The target was a RelE/ParE family toxin of a type II toxin-antitoxin system from Wolbachia, possibly a single domain of it: MKKSGEKSYLVRCDRRVLKKHIPALPARIRPIIVDFIDNDLAIDPLSAGKKLHGEFEGYRRAGINTYRIIYSVDTAERTVDVVSAKHRQGVYKQSLKKTKKR

The starting binder was a nanobody (VHH): QVQLQESGGGLVQPGGSLRLSCAASGRIFSNDLMSWFRQAPGKEREFVATAYGSGTRTFYADSVQGRFTVSRDNAKNTVYLQMNSLKPEDTAVYYCAIEKAISDYGAVTYWGQGTQVTVSS

A model of the two together, with the target as the first chain:
């Protein structure tokens, strides 16, 4: 195991995630998701979730309970972009084209 | 599949302490929530505490914050609940739960059988 506990990635959230998705989370789950985004994704985003394929190519998915976090990782720039954090039923219906930056 | 076995319940006086343990069989990942719930007679089951990640991240119900400590030993697949400053209103059956995300579209919660905690003088 590499040095665990050190944040080496800058985590950024889409405005919709900050203003819509996170506030809509249930009170028990919200702090857990926020902590995952601020810590797990900043420390080791490649291990935190799995790669997605098809129309979500370039994104990764992590799950907590019935909720899913969709994000991309730039290992060269050491950044993580969180594009969704909501209930599993709705997370794959969002268009990600506008939030995907290359 | 996950099976859960709680231990450590019992009778204790107000102000006393108990330590509950819950050993899980099966594969537990760091993003699985290892949680404690409790149910008093005639009441609905309520959340008590959750540990997740490497075992250092914890969350508590307001009613137990500062008195209870949840911890997680990932090497042993075990979650603990240290209960201090116990009050009669803490009397309940305490249940261990593992809350897993099991696919893109699935989730499941596994429950233990429960262990009785009674706080009475």
């Amino acid at each position: 195991m590499k040095k665990s506990g050190e944040k080496s990635y800058l985590v950024r959230c889409d405005r919709r995630v900050l203003k819509k998705h996170i506030p809509a989370l249930p009170a028990r789950i919200r702090p857990i998701i926020v902590d995952f985004i601020d810590n797990d994704l900043a420390i080791d985003p490649l291990s935190a979730g799995k790669k997605l394929h098809g129309e979500f190519e370039g994104y990764r998915r992590a799950g907590i309970n019935t909720y899913r976090i969709i994000y991309s990782v730039d290992t060269a720039e050491r950044t993580v972009d969180v594009v969704s954090a909501k209930h599993r039923q709705g997370v794959y219906k969002q268009s990600l084209k506008k939030t995907k930056k290359r | 599949q996950v099976q859960l076995q709680e231990s450590g319940g019992g009778l204790v006086q107000p102000g006393g302490s108990l330590r509950l343990s819950c050993a899980a069989s099966g594969r537990i990942f760091s993003n699985d929530l290892m949680s404690w719930f409790r149910q008093a007679p005639g009441k609905e089951r309520e959340f008590v505490a959750t540990a997740y990640g490497s075992g250092t991240r914890t969350f508590y119900a307001d009613s137990v914050q500062g008195r209870f400590t949840v911890s997680r030993d990932n090497a042993k697949n075990t979650v603990y609940l240290q209960m201090n400053s116990l009050k009669p209103e803490d009397t309940a059956v305490y249940y261990c739960a593992i809350e897993k995300a099991i696919s893109d579209y699935g989730a499941v919660t596994y429950w233990g059988q429960g262990t009785q905690v009674t706080v009475s003088s």

The site on the target had an acidic helical patch, where D35, N39 and D40 accompanied the nonpolar P31, I32 and F36. Its strands contributed R61, G63, I64 and R68, and its loops R28, A48, N65, T66, R88 and Y92, making that part rich in positive charge. The nanobody's CDR2 faced the helical patch, CDR3 ran along the strands and loops, and CDR1 and the framework added contacts. Residues are numbered sequentially along each chain, not by an antibody scheme.

All structures and binding changes described here were computed, and none was checked by measurement. Each step made an edit to the template, meaning the best design up to that point, and was judged against it.

The first step, G106L in CDR3, was predicted to weaken binding greatly. The backbone of G106 had formed a hydrogen bond with target R68, and with leucine the nanobody had no reliable pose on the target. Glycine can fit tight spaces and adopt backbone angles that other residues find costly, and either property may have mattered here. The starting design remained the template.

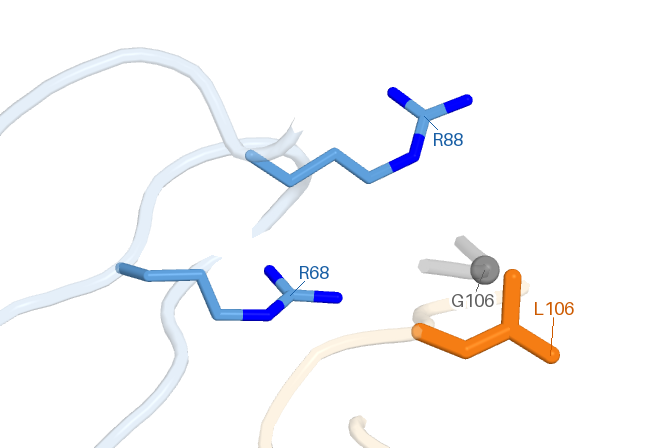
G106L laid onto the template's pose near target R68 and R88, with the old side chain gray, the new one orange and target residues blue. Only one of the repeated predictions is pictured each time, with dashes for its possible hydrogen bonds; the text goes by what most predictions agree on, which may be fewer bonds.

S35R, in CDR1, had a strongly negative predicted effect. The small serine had only grazed target R28, and the arginine variant could not be placed with confidence. A long, positive side chain would probably have both crowded and repelled the target's arginine. The edit was dropped.

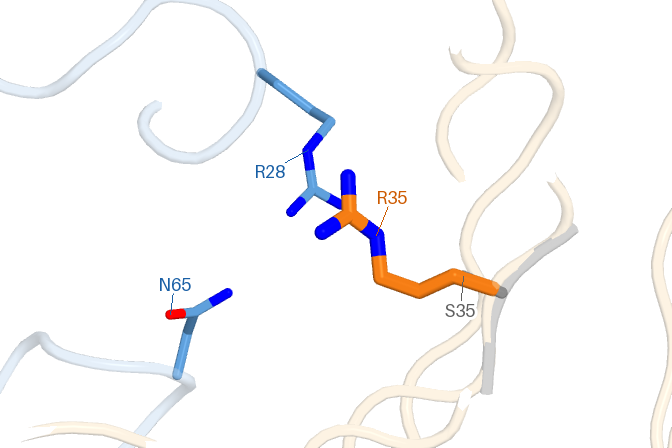
S35R on the template's pose, with target R28 and N65.

The CDR3 edit A107G was predicted to be neutral. Alanine had rested against target T66, whereas glycine merely brushed N65, T66 and R68. Elsewhere, binder F37 gained packing with target R28 and binder A101 with target I64, while binder D104 lost its packing with target Y92. These shifts may have offset one another, and the methyl group seemed dispensable. With no gain, the template kept alanine.

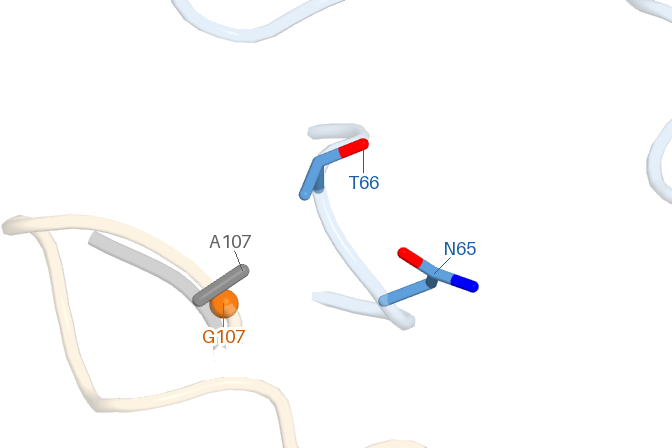
A107G beside target N65 and T66.

T56L, in CDR2, was predicted to strengthen binding. Neither the threonine nor the leucine held a steady contact with the target, so direct contacts did not explain the gain. An influence on the shape of the loop, which also carried Y52 and R57, was possible but not established. The T56L variant became the template.

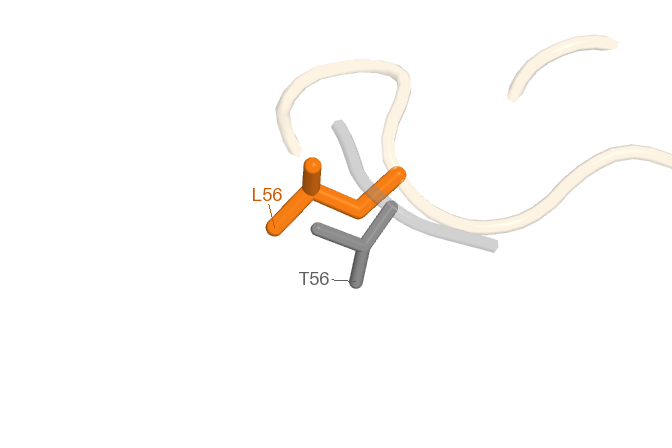
T56L, with no target residue close enough to be drawn.

For G106T, the predicted effect was negative. Where glycine's backbone had bonded to target R68, threonine left the complex without a dependable pose. Threonine is smaller and more polar than leucine, but it branches next to the backbone and probably also restricted the loop. G106 was retained.

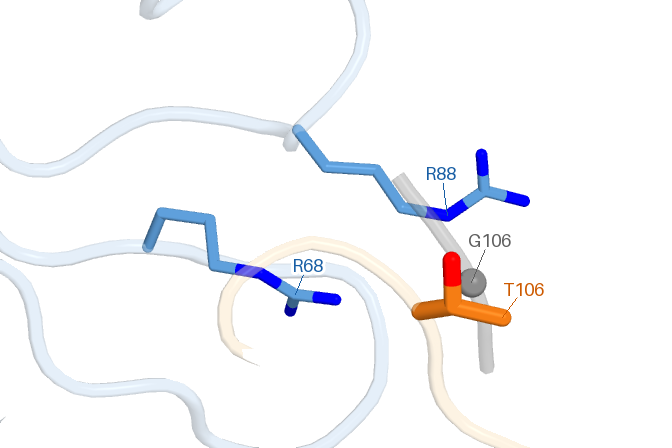
G106T placed on the template's pose, near target R68 and R88.

The next step, E99S in CDR3, was predicted to be highly deleterious. The glutamate had formed a salt bridge with target R28 and a hydrogen bond with target N65. Serine has no charge and much less reach, so it was unlikely to replace either interaction. No convincing complex emerged, and the template stayed as it was.

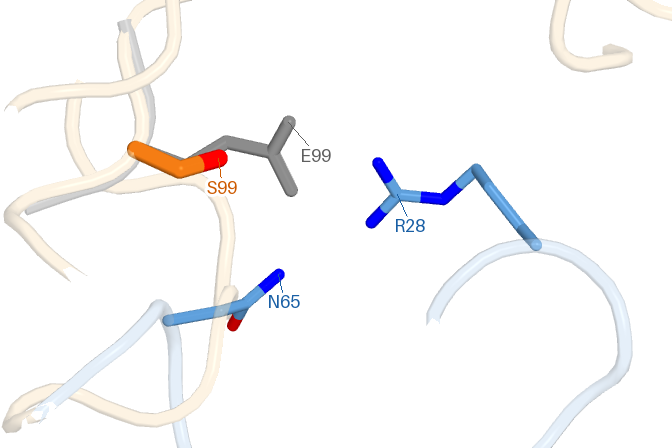
E99S on the template's pose, with target R28 and N65.

G106N was predicted to weaken binding sharply. The arrangement in which glycine's backbone met target R68 gave way to an uncertain pose. Asparagine tolerates some of the unusual backbone angles open to glycine, yet it did not serve here. Taken with leucine and threonine, this suggested that the position had little room for a side chain, whether polar or nonpolar. The edit was not kept.

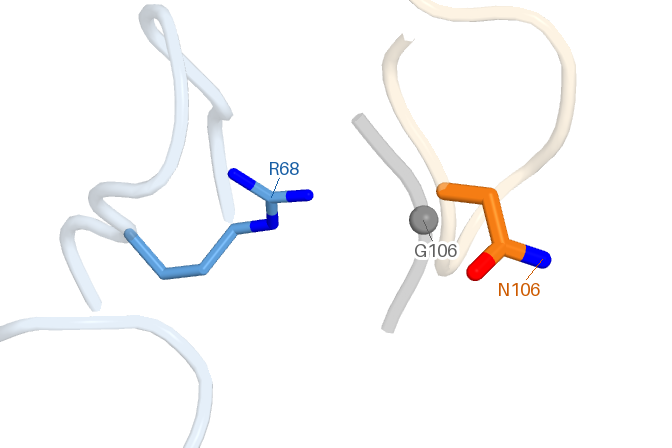
G106N overlaid on the template's pose beside target R68.

In CDR2, R57M had a large negative predicted effect. The arginine had lain against target D35 and formed salt bridges with D35 and D40. Methionine offers a long, flexible chain without the charge, and this variant had no trustworthy pose. The likely lesson was that length alone did not satisfy the acidic patch. R57 stayed.

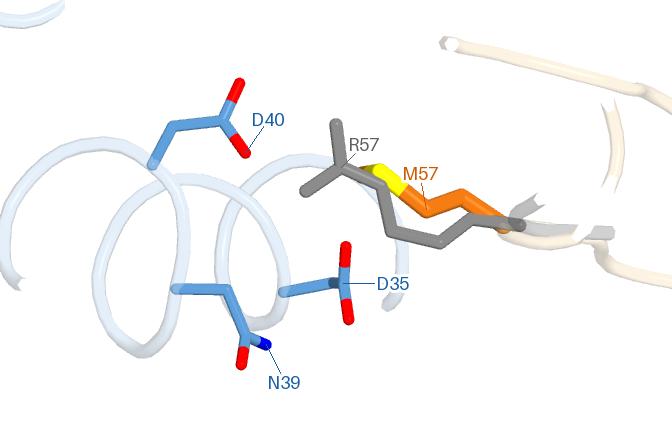
R57M on the template's pose, facing target D35, N39 and D40.

D104Y, in CDR3, was predicted to be strongly deleterious. In the template, D104 formed a salt bridge with target R61, bonded through its backbone to R68 and lay against Y92. Tyrosine can stack with arginines and aromatic rings, but no well-defined binding mode was found for it. Losing a compact negative group among the target's arginines was a plausible cause, and the edit was discarded.

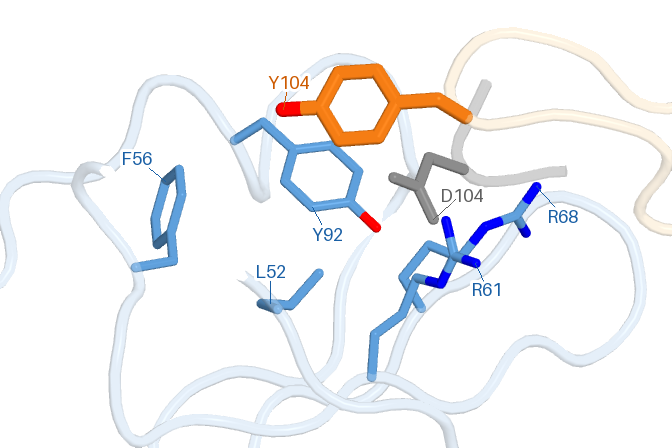
D104Y with target L52, F56, R61, R68 and Y92.

With S35E, predicted binding was much weaker. Serine's light touch on target R28 might have suggested room for a salt bridge, but the glutamate variant had no reliable pose. Since both a positive and a negative replacement had fared badly, size was a better common explanation than the sign of the charge. The template kept its serine.

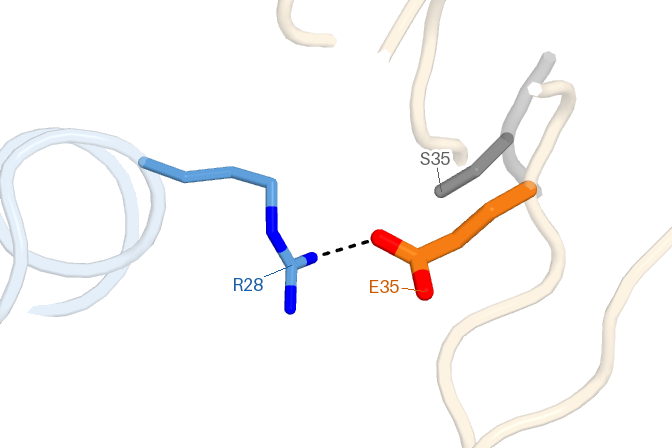
S35E next to target R28.

The predicted effect of S103R, in CDR3, was strongly negative. S103 had used its backbone to hydrogen-bond with target R68, and after the edit the nanobody's placement was uncertain. Arginine has the same backbone groups, so the trouble probably came from bringing a bulky positive side chain close to target R61 and R68. The template was unchanged.

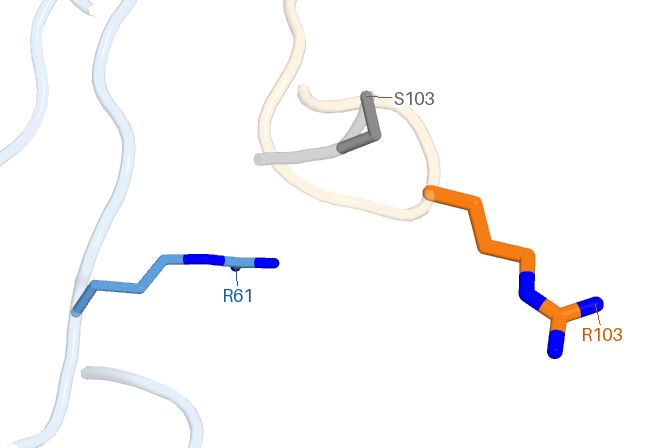
S103R laid onto the template's pose near target R61.

Y52R, in CDR2, was predicted to strengthen binding greatly. In the template, the tyrosine packed against target I32 and I64 and hydrogen-bonded to D40. Arginine instead formed salt bridges with D35 and D40 and lay against F36. Binder R57 also gained packing with target N39, while binder N31 exchanged its hydrogen bond to the backbone of target G63 for packing with I64.

Arginine seemed well matched to this spot, because its charged tip could pair with the acids while the side chain still offered a surface to the aromatic ring. The design carrying T56L+Y52R became the template.

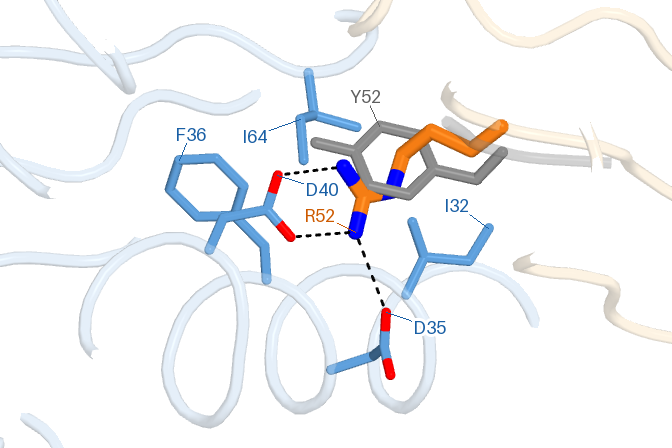
Y52R among target I32, D35, F36, D40 and I64.

E99F was predicted to weaken binding severely. Phenylalanine removed the carboxylate that had paired with target R28 and hydrogen-bonded to N65, and the variant could not be positioned with confidence. A small polar residue and a large aromatic one had now both been unfavorable, which pointed to the glutamate's charge and hydrogen bonding as the useful features. E99 remained.

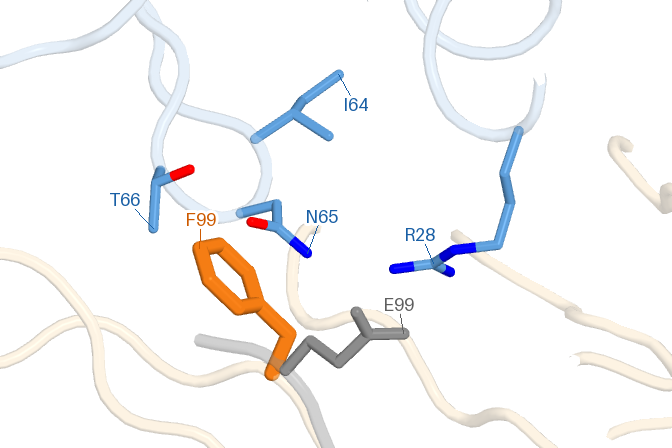
E99F on the template's pose, with target R28, I64, N65 and T66.

R52S was predicted to be very deleterious. Serine was too short and lacked the charge to reproduce arginine's salt bridges with target D35 and D40, and it offered little surface to F36. No dependable pose remained. This suggested that Y52R had helped through what arginine added, beyond simply removing the tyrosine ring. R52 was kept.

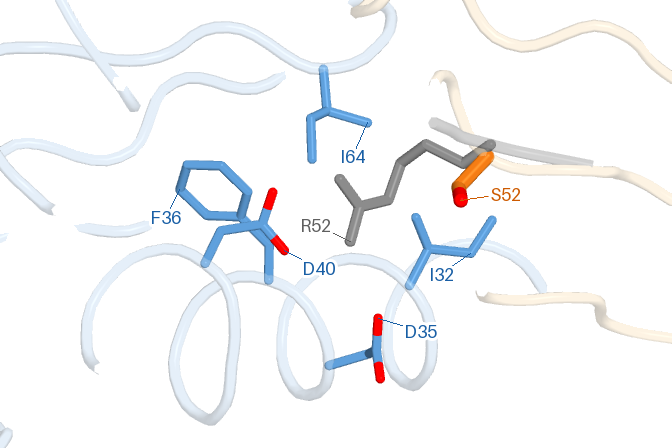
R52S placed on the template's pose among target I32, D35, F36, D40 and I64.

D104I had a strongly negative predicted effect. The aspartate's salt bridge with target R61, backbone bond to R68 and packing with Y92 all disappeared, and isoleucine made no lasting contact in their place. Binder A101 also lost its contact with target G63, although binder T50 gained one with target I32. As with tyrosine, an uncharged side chain seemed unable to hold this part of CDR3 against the basic surface. The edit was set aside.

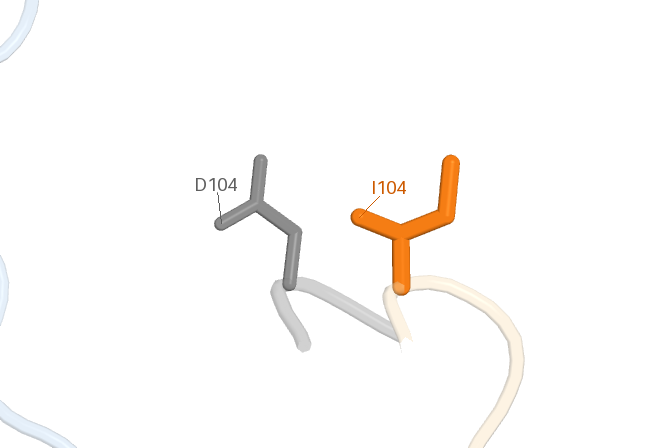
D104I with the template laid onto the variant's pose and no target residue close enough to be drawn.

The CDR2 edit F59M was predicted to weaken binding considerably. Phenylalanine had covered target P31, I32 and D35, while methionine reached only P31 and I32. A new contact between binder N31 and target F36 did not make up the difference. A broad, rigid ring probably fitted this helical surface better than a flexible chain, and F59 stayed in the template.

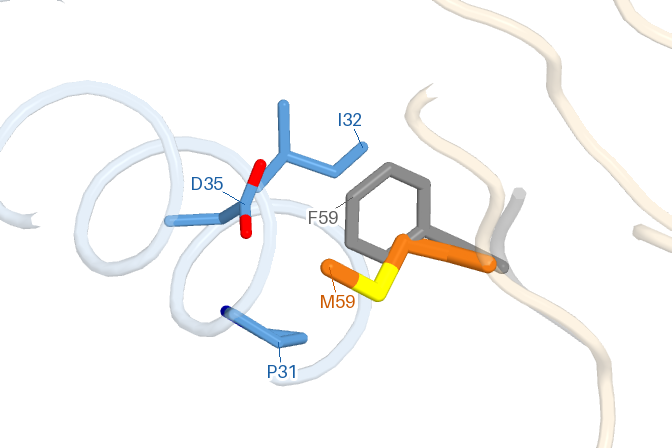
F59M against target P31, I32 and D35.

I102G, in CDR3, was predicted to be beneficial. Isoleucine had made no steady contact with the target, and glycine only skimmed target R61 and R68, so the main changes were in its neighbors. The backbones of binder S103 and D104 gained hydrogen bonds to target R88, and D104 formed a salt bridge with target R68 in place of its backbone bond to that residue. Packing was lost between binder D104 and target Y92, and between binder N31 and target I64.

Replacing a stiff, branched residue with glycine may have let the loop settle more favorably among the arginines. The template now carried T56L+Y52R+I102G.

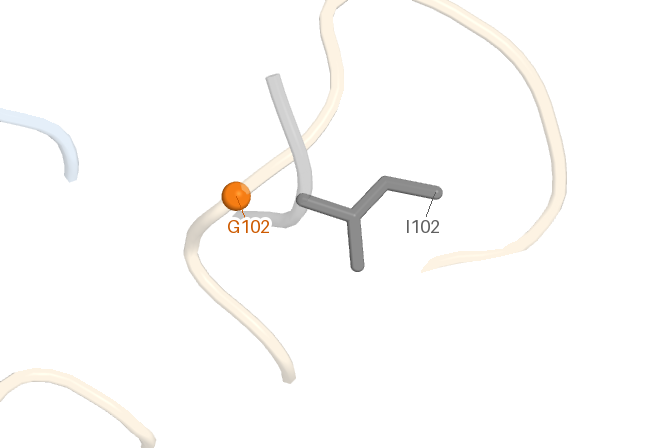
I102G, with no target residue near enough to be shown.

R57M, made on this template, was predicted to be strongly deleterious. Here the arginine formed a salt bridge with target D35 and both hydrogen-bonded to and packed against N39. With methionine, the pose was again unreliable. The arginine at binder position 52 apparently could not cover for the loss, so the template kept both.

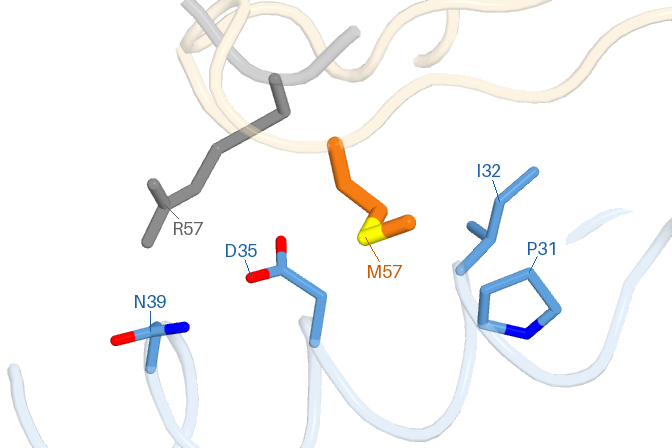
R57M with target P31, I32, D35 and N39.

For F59L, the predicted effect was large and negative. Like methionine, leucine kept contact with target P31 and I32 but lost D35. In CDR3, S103 and G106 lost their backbone bonds to target R88, and packing against target T66 passed from binder V108 to A107. Both aliphatic replacements had covered less of the helical patch, suggesting that the ring's shape mattered beyond its hydrophobicity. The edit was not adopted.

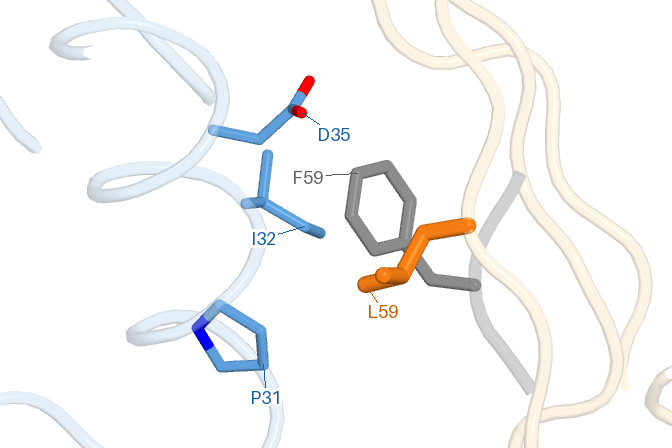
F59L beside target P31, I32 and D35.

The best design overall carried Y52R+T56L+I102G. It was predicted to bind much more strongly than the starting nanobody, and its interface was modelled with confidence.

Its sequence was: QVQLQESGGGLVQPGGSLRLSCAASGRIFSNDLMSWFRQAPGKEREFVATARGSGLRTFYADSVQGRFTVSRDNAKNTVYLQMNSLKPEDTAVYYCAIEKAGSDYGAVTYWGQGTQVTVSS

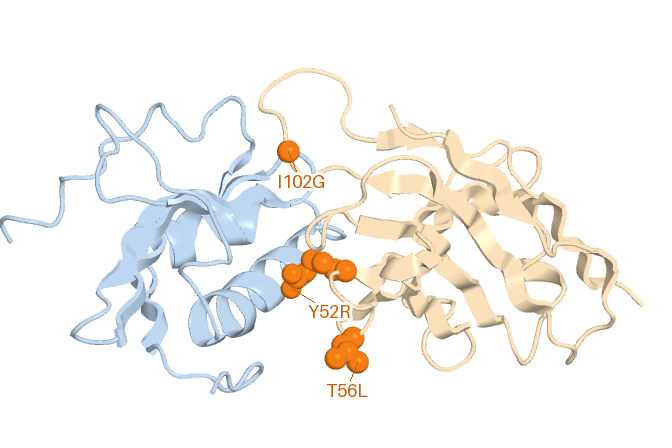
The whole final complex, with the target pale blue, the binder pale orange and the side chains that differ from the start as orange spheres.

Taken together, the predictions favored a binder that met each charged region of this target with the opposite charge. On the helical patch, that meant arginine at binder position 52, pairing with target D35 and D40 and lying against F36, and arginine at 57, engaging D35 and N39. Beside them, binder position 59 favored the aromatic ring of phenylalanine across target P31, I32 and D35. On the basic side, the predictions favored acids in CDR3, with E99 for target R28 and N65, and D104 for target R61 and R68.

They also favored small residues around those acids. Glycine at binder positions 102 and 106 and serine at 103 accompanied a loop whose backbone bonded to target R68 and R88, while serine was preferred at binder position 35, near target R28. Position 107 accepted alanine or glycine, and leucine was favored at 56 without a contact to explain it. Further packing came from binder L33 on target I32 and I64, framework F37 and F47 on target R28, binder A101 on target G63 and I64, and binder V108 on target T66, though none of these was edited. The changes to avoid, by these predictions, were removing the charge at binder positions 52, 57, 99 or 104, trading the ring at 59 for an aliphatic chain, and adding bulk at 35, 103 or 106.